# Editing a minibinder against a DUF2726 protein

The target is a DUF2726 domain-containing protein from Avibacterium paragallinarum: MNHSEQRLFQKLKMSFPDYYIFPQIPFSCIATPKQYNQKLFWKINQKRVDFLLCNQQLEALLIIELDGPIHKSKKQSDKERDKFFKCIGLNTLRIDVEALKALDLETLKKQVWEKIKN

The starting design is a helical minibinder of 93 residues: MREYIERFLRDLVEAYEKGAMSKSDFKTNLITLMEQIADKNDEENFEILLEILDEVITDPEILKTVEKKAPKLAARIKKYRKKLKKRKKKKKR

The site centers on a target strand running from Tyr20 to Pro23, flanked by loops carrying Asp18, Pro26 and Leu58. The binder meets it mainly with its first two helices. All structures and binding effects here are computed predictions, not measurements.

Each mutant is built on the incumbent, the best design so far, and its edits carry forward only if it takes that title. Edited residues always belong to the binder.

## Arg7 to Tyr, Lys40 to Tyr

Our model suggests that tyrosine in place of both Arg7 and Lys40 severely hinders recognition of the target. Arg7 originally hydrogen-bonds to the backbone of target Leu58, and Lys40 to that of target Pro17 and Tyr19. The mutant has no reliably modelled position. Rigid rings may fit poorly where flexible chains reach the backbone, though either edit could be responsible.

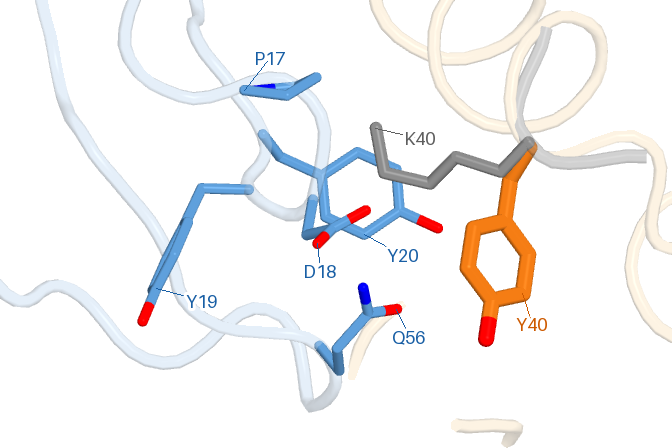
Tyrosine in place of Lys40, overlaid on the earlier pose near target Pro17 to Tyr20, with the old side chain gray, the new one orange and target residues blue. These views use one predicted model apiece and draw its polar contacts as dashes; the description keeps to bonds found in a majority of the models.

## Asp11 to Phe, Leu33 to Met

In terms of predicted binding, phenylalanine in place of Asp11 with methionine in place of Leu33 is a step backward. The new ring only grazes target Cys29, which Asp11 rests against. Methionine keeps target Phe22 but loses Leu58, so both positions give up some packing.

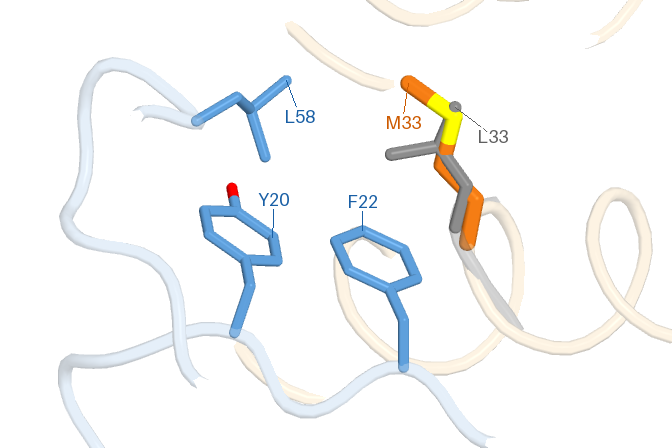
Methionine in place of Leu33, beside target Tyr20, Phe22 and Leu58.

## Phe8 to Val

With valine in place of Phe8, the computed verdict is impairment. Phenylalanine lies against target Phe22 and Leu58, while valine reaches only Leu58. Binder Thr32 also loses Phe22. The smaller side chain probably leaves this hydrophobic patch underfilled.

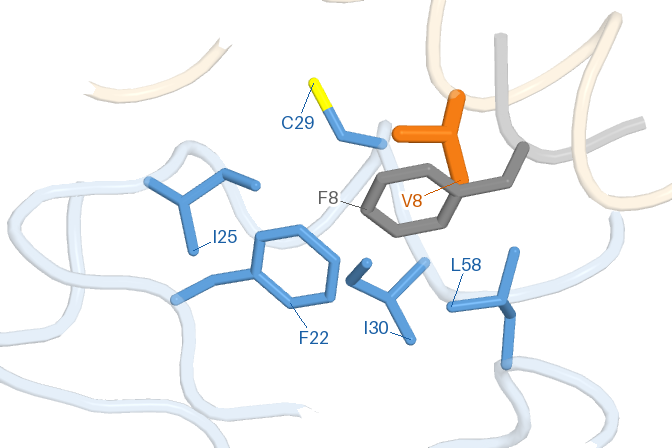
Valine in place of Phe8, with target Phe22, Ile25 and Leu58.

## Phe8 to His

The model suggests that histidine in place of Phe8 hinders recognition. Its ring still meets target Phe22 and Leu58, although binder Thr32 again loses Phe22. Reaching the same neighbors seems insufficient: histidine is smaller and more polar, a likely mismatch for greasy surroundings.

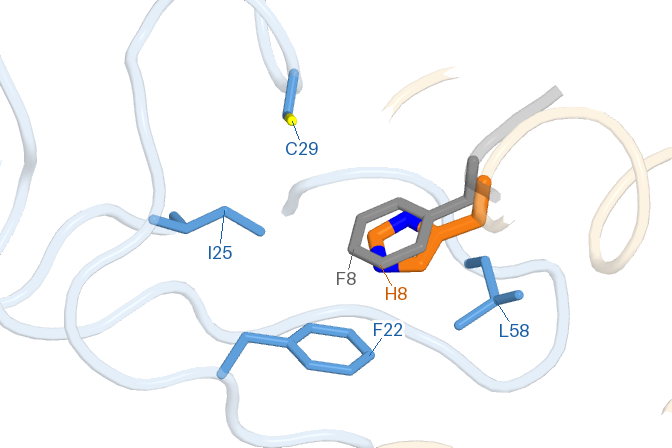
Histidine in place of Phe8, with target Phe22, Ile25 and Leu58.

## Met1 to Ala, Leu33 to Glu

For predicted binding, alanine in place of Met1 with glutamate in place of Leu33 is a large step backward. No dependable pose emerges. Met1 only brushes target Gln56 and Gln57, whereas Leu33 sits against Phe22 and Leu58. Burying a charge there is the likelier problem, though this pairing cannot prove it.

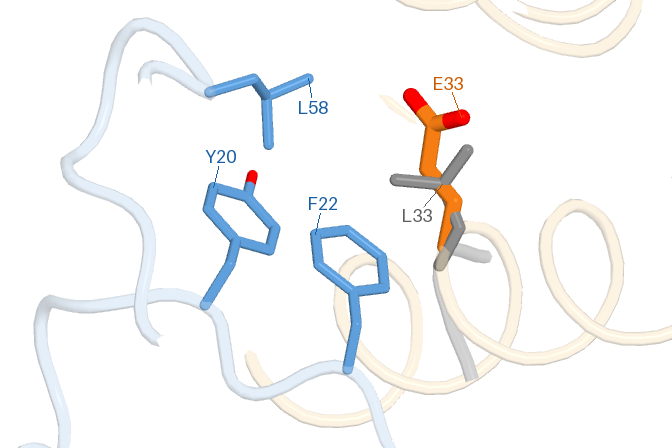
Glutamate in place of Leu33, with target Tyr20, Phe22 and Leu58.

## Thr32 to Leu, Lys40 to Met

If leucine goes in place of Thr32 and methionine in place of Lys40, the predicted result is improvement. Position 32 trades target Phe22 for Phe9 and Pro23. Methionine gives up lysine's backbone hydrogen bonds but still lies along target Asp18, Tyr19 and Tyr20, and binder Ala20 gains contact with target Pro26. Added nonpolar packing plausibly helps, with the credit undivided. This mutant becomes the incumbent.

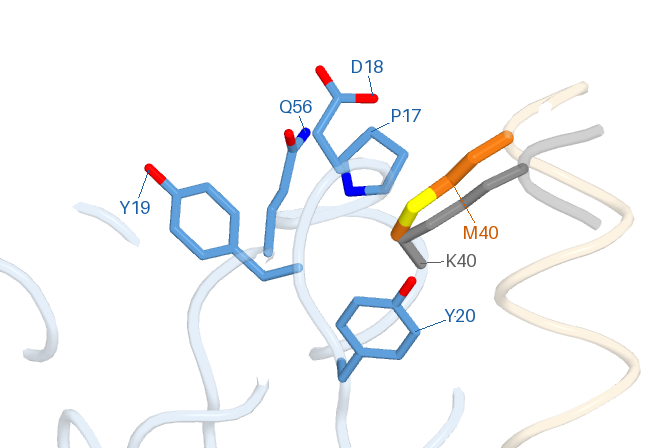
Methionine in place of Lys40, alongside target Asp18, Tyr19 and Tyr20.

## Tyr4 to Arg, Phe8 to Leu

Our model suggests that arginine in place of Tyr4 with leucine in place of Phe8 weakens recognition. Arginine keeps tyrosine's partner, target Gln57, and adds a hydrogen bond to its backbone and a salt bridge to Glu59. Yet both Leu8 and binder Leu33 lose target Leu58. New polar contacts at the rim may not repay a looser center.

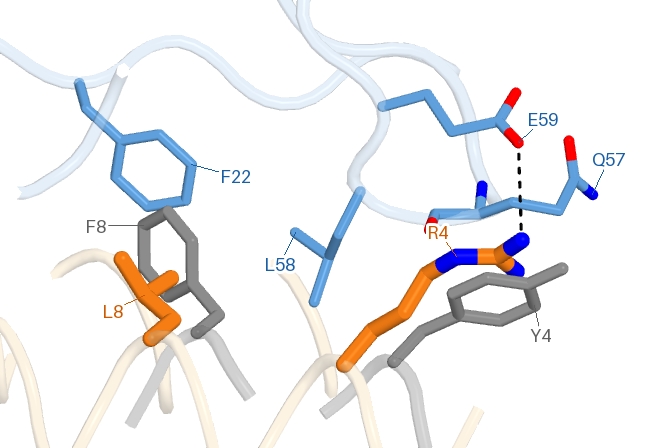
Arginine in place of Tyr4 and leucine in place of Phe8, near target Phe22, Gln57, Leu58 and Glu59.

## Arg93 to Ser

In terms of modelled binding, serine in place of Arg93 is neither a gain nor a loss. Neither residue makes lasting contact with the target from the binder's tail end, and the incumbent stays.

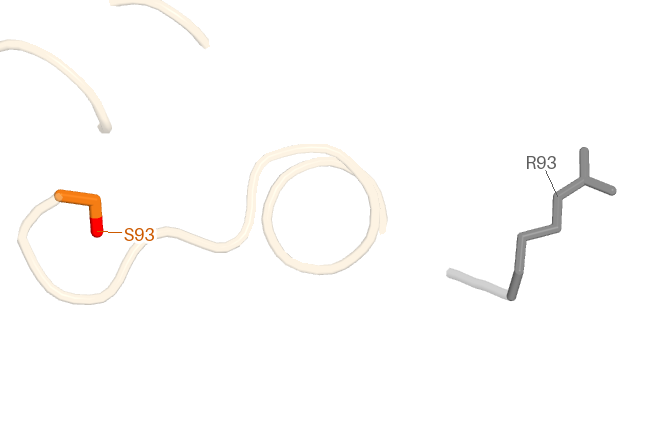
Serine in place of Arg93, with the old binder overlaid on the new pose and no target residue close enough to draw.

## Arg7 to Ala, Ala15 to Ile

With alanine in place of Arg7 and isoleucine in place of Ala15, the computed verdict is severe impairment. Isoleucine presses against target Pro26, Ser28 and Cys29, which Ala15 only skims, while binder Ala20 loses Pro26. Position 7 loses its faint contact with target Glu59. Crowding at position 15 is possible, but the contacts hardly explain so large a drop.

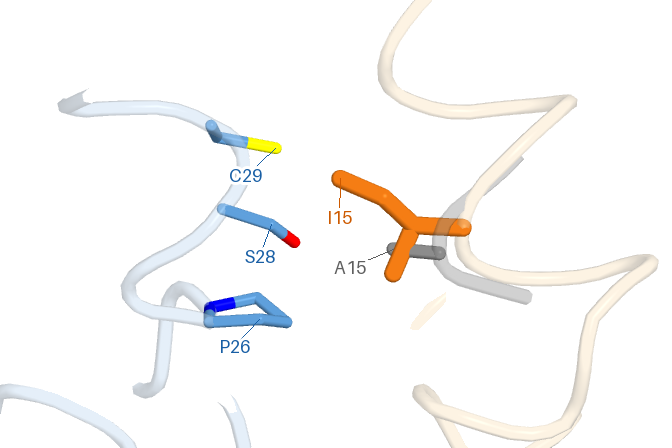
Isoleucine in place of Ala15, facing target Pro26, Ser28 and Cys29.

## Phe8 to Thr, Leu12 to Met, Asp25 to Asn

The model suggests that threonine in place of Phe8, methionine in place of Leu12 and asparagine in place of Asp25 together badly hinder recognition. The mutant cannot be placed with confidence. In the incumbent, Leu12 and Asp25 touch the target only lightly, so suspicion falls on losing Phe8's ring from target Phe22 and Leu58.

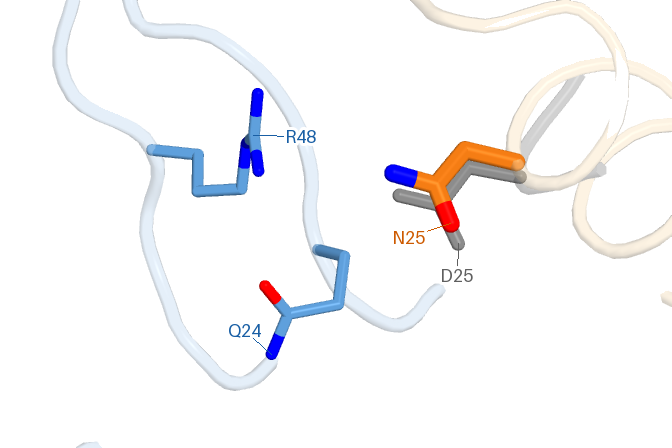
Asparagine in place of Asp25, overlaid on the earlier pose near target Gln24 and Arg48.

## Tyr4 to Asp, Leu32 to Val

For predicted binding, aspartate in place of Tyr4 with valine in place of Leu32 is about level with the incumbent, which stays. Aspartate still meets target Gln57, and valine retains Phe9 and Pro23 while adding Phe22. Both positions appear to tolerate smaller residues, unless their effects cancel.

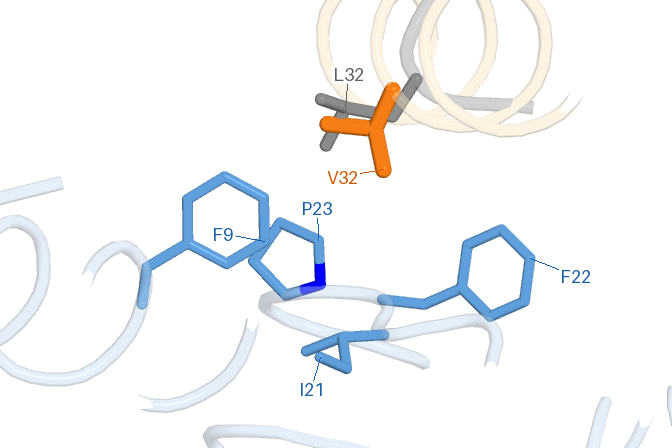
Valine in place of Leu32, among target Phe9, Phe22 and Pro23.

## Ala20 to Glu

If glutamate is introduced in place of Ala20, the predicted outcome is improvement. This loop position keeps its packing on target Pro26 and trades a backbone hydrogen bond to Arg48 for hydrogen bonds to Ser28 and Asn45. The longer side chain apparently pays off by reaching polar partners. Binder Arg7 also gains a bond to the backbone of target Gln57. This is the new incumbent.

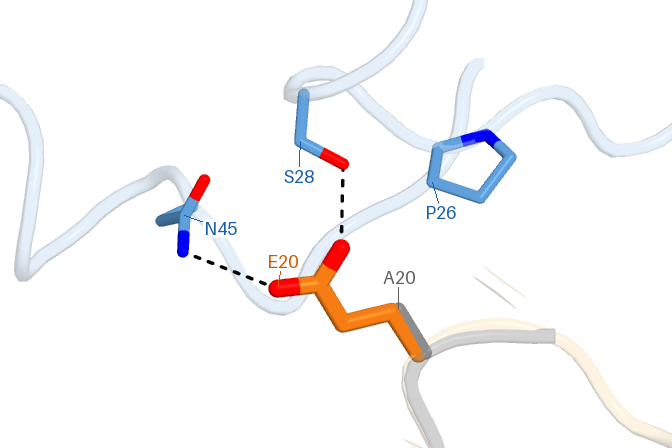
Glutamate in place of Ala20, with target Pro26, Ser28 and Asn45.

## Tyr4 to Asn, Asp25 to Met

Our model suggests that asparagine in place of Tyr4 with methionine in place of Asp25 leaves recognition about the same. Asparagine hydrogen-bonds to the backbone of target Gln57 as binder Arg7 loses that bond. Methionine extends aspartate's contact with target Gln24 to Pro23, but binder Asn29 loses target Phe22. These trades may cancel, and the incumbent holds.

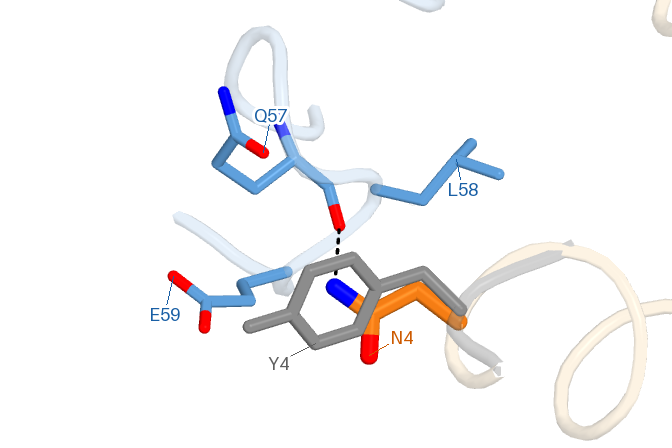
Asparagine in place of Tyr4, near target Gln57, Leu58 and Glu59.

## Phe8 to Ile, Asp11 to Pro

In terms of computed binding, isoleucine in place of Phe8 with proline in place of Asp11 is a major setback. Position 8 loses steady contact with the target. Proline sits closer against target Cys29, but in mid-helix it lacks the backbone hydrogen that a helix needs. Distortion could explain why binder Glu20 also loses target Pro26 and Ser28.

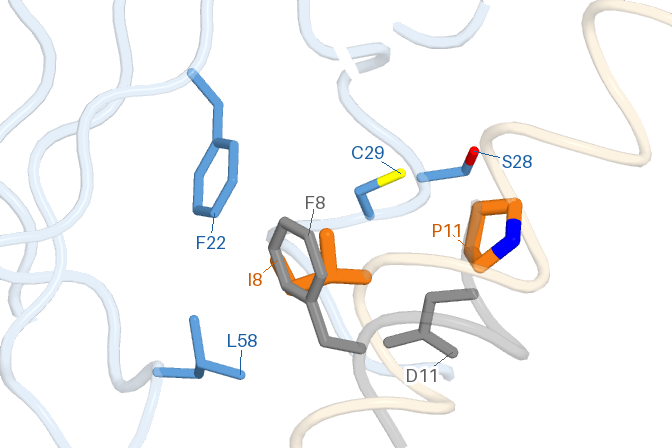
Isoleucine in place of Phe8 and proline in place of Asp11, with target Phe22, Cys29 and Leu58.

## Ile5 to Leu, Asp25 to Thr

With leucine in place of Ile5 and threonine in place of Asp25, the predicted verdict is impairment. Position 5 still grazes target Leu58 and position 25 still meets Gln24. Binder Leu33 shifts from target Leu58 to Tyr20, but the contacts offer no clear explanation.

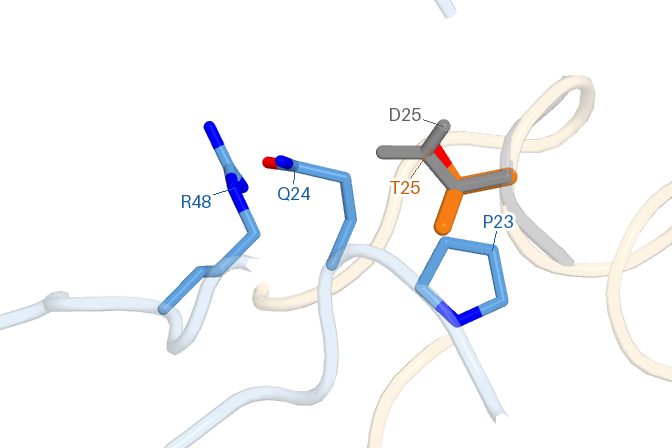
Threonine in place of Asp25, near target Pro23, Gln24 and Arg48.

## Tyr4 to Phe, Gln36 to Met

The model suggests that phenylalanine in place of Tyr4 with methionine in place of Gln36 greatly hinders recognition. No trustworthy pose results. Gln36 hydrogen-bonds to target Lys13 and the backbone of Ile21, a job methionine cannot take over. Since position 4, beside target Gln57, has tolerated other residues, losing the glutamine is the likelier cause.

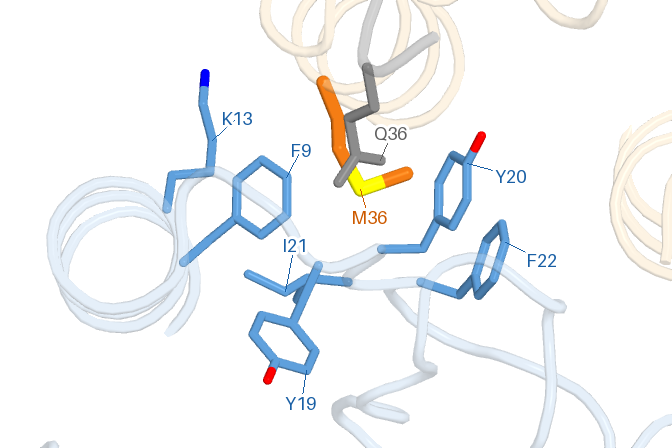
Methionine in place of Gln36, with target Lys13, Tyr20 and Ile21.

## Arg7 to Ile, Phe8 to Met, Leu32 to Ile

For predicted binding, isoleucine in place of both Arg7 and Leu32, with methionine in place of Phe8, is a long step backward. The binder adopts a different pose. Position 7 swaps backbone hydrogen bonds to target Gln57 and Leu58 for contact with Cys29, and position 8 trades Leu58 for Ile25. Ile32 keeps target Phe9 and Pro23, so the first helix is the likelier trouble spot.

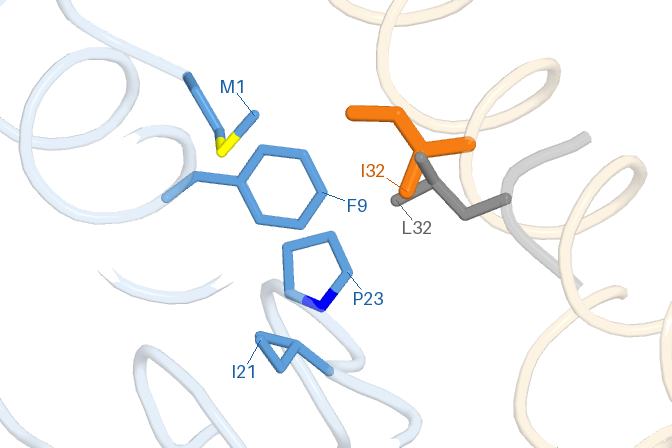
Isoleucine in place of Leu32, beside target Phe9, Ile21 and Pro23.

## Met1 to Asp, Arg7 to Leu, Met40 to Leu

If aspartate goes in place of Met1 and leucine in place of both Arg7 and Met40, the computed result is severe impairment. Position 1 remains marginal. Leu7 cannot make arginine's hydrogen bonds and merely brushes target Cys29, while Leu40 keeps target Asp18 and Tyr20 but loses Tyr19. Either loss could matter.

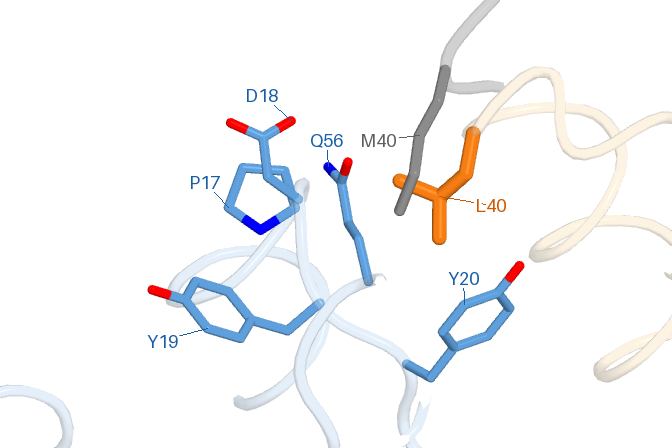
Leucine in place of Met40, alongside target Asp18, Tyr19 and Tyr20.

## Tyr4 to Pro, Lys18 to Arg, Glu67 to Arg

Our model suggests that proline in place of Tyr4, with arginine in place of both Lys18 and Glu67, enhances recognition. Proline keeps contact with target Gln57, and a helix's first turn generally accommodates it well. Arg18 hydrogen-bonds to target Ser28, where lysine has no steady partner, while position 67 stays off the interface. Binder Leu33 gains target Tyr20, and binder Arg7 loses its bond to target Leu58. The Ser28 bond may help, but no edit is isolated. All three carry forward.

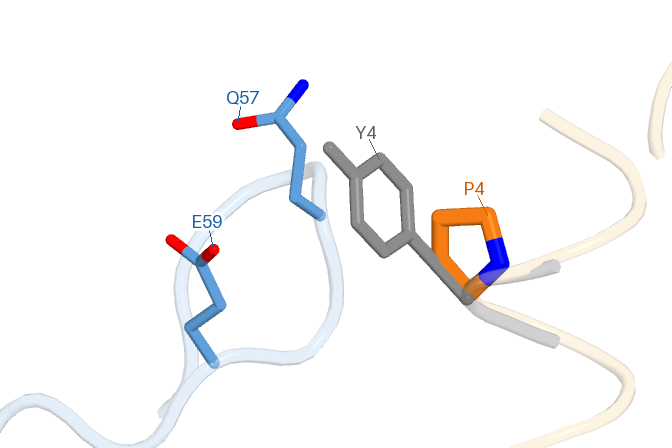
Proline in place of Tyr4, near target Gln57 and Glu59.

## The resulting design

That mutant is the best overall: MREPIERFLRDLVEAYERGEMSKSDFKTNLILLMEQIADMNDEENFEILLEILDEVITDPEILKTVRKKAPKLAARIKKYRKKLKKRKKKKKR

It differs from the start by Pro4, Arg18, Glu20, Leu32, Met40 and Arg67. Its interface is modelled with confidence, and its predicted binding is far better than the starting design's.

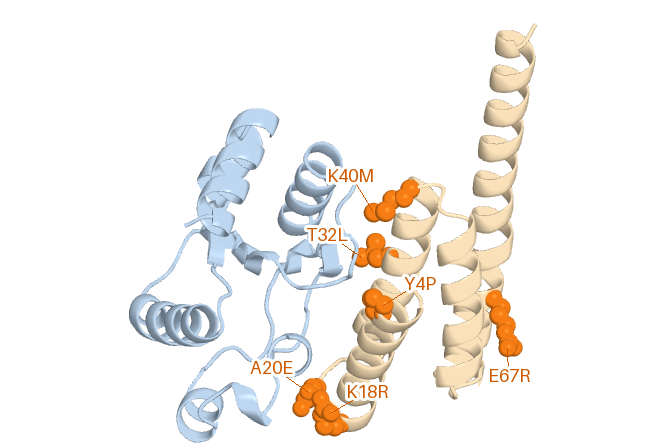
The final complex, with the target pale blue, the binder pale orange and side chains that differ from the start as orange spheres.

## What this target wants

The predictions favor a hydrophobic center, with binder Phe8 and Leu33 covering target Phe22 and Leu58. Every mutant that replaces either fares worse, and for Phe8 single edits make the case. Nonpolar side chains also suit position 32 (leucine or valine, against target Phe9 and Pro23) and position 40 (methionine, along target Asp18 to Tyr20).

Around that center, they favor hydrogen-bonding side chains: Gln36 for target Lys13 and Ile21, Arg7 for the backbone of target Gln57, and Glu20, perhaps helped by Arg18, for target Ser28. Of these, only Glu20's benefit is isolated, though every mutant lacking Arg7 or Gln36 is predicted to bind far worse. Position 4 is more forgiving.

The predictions argue against shrinking Phe8 or making it polar and, more tentatively, against charge at position 33, proline in mid-helix, and nonpolar replacements for Arg7 or Gln36.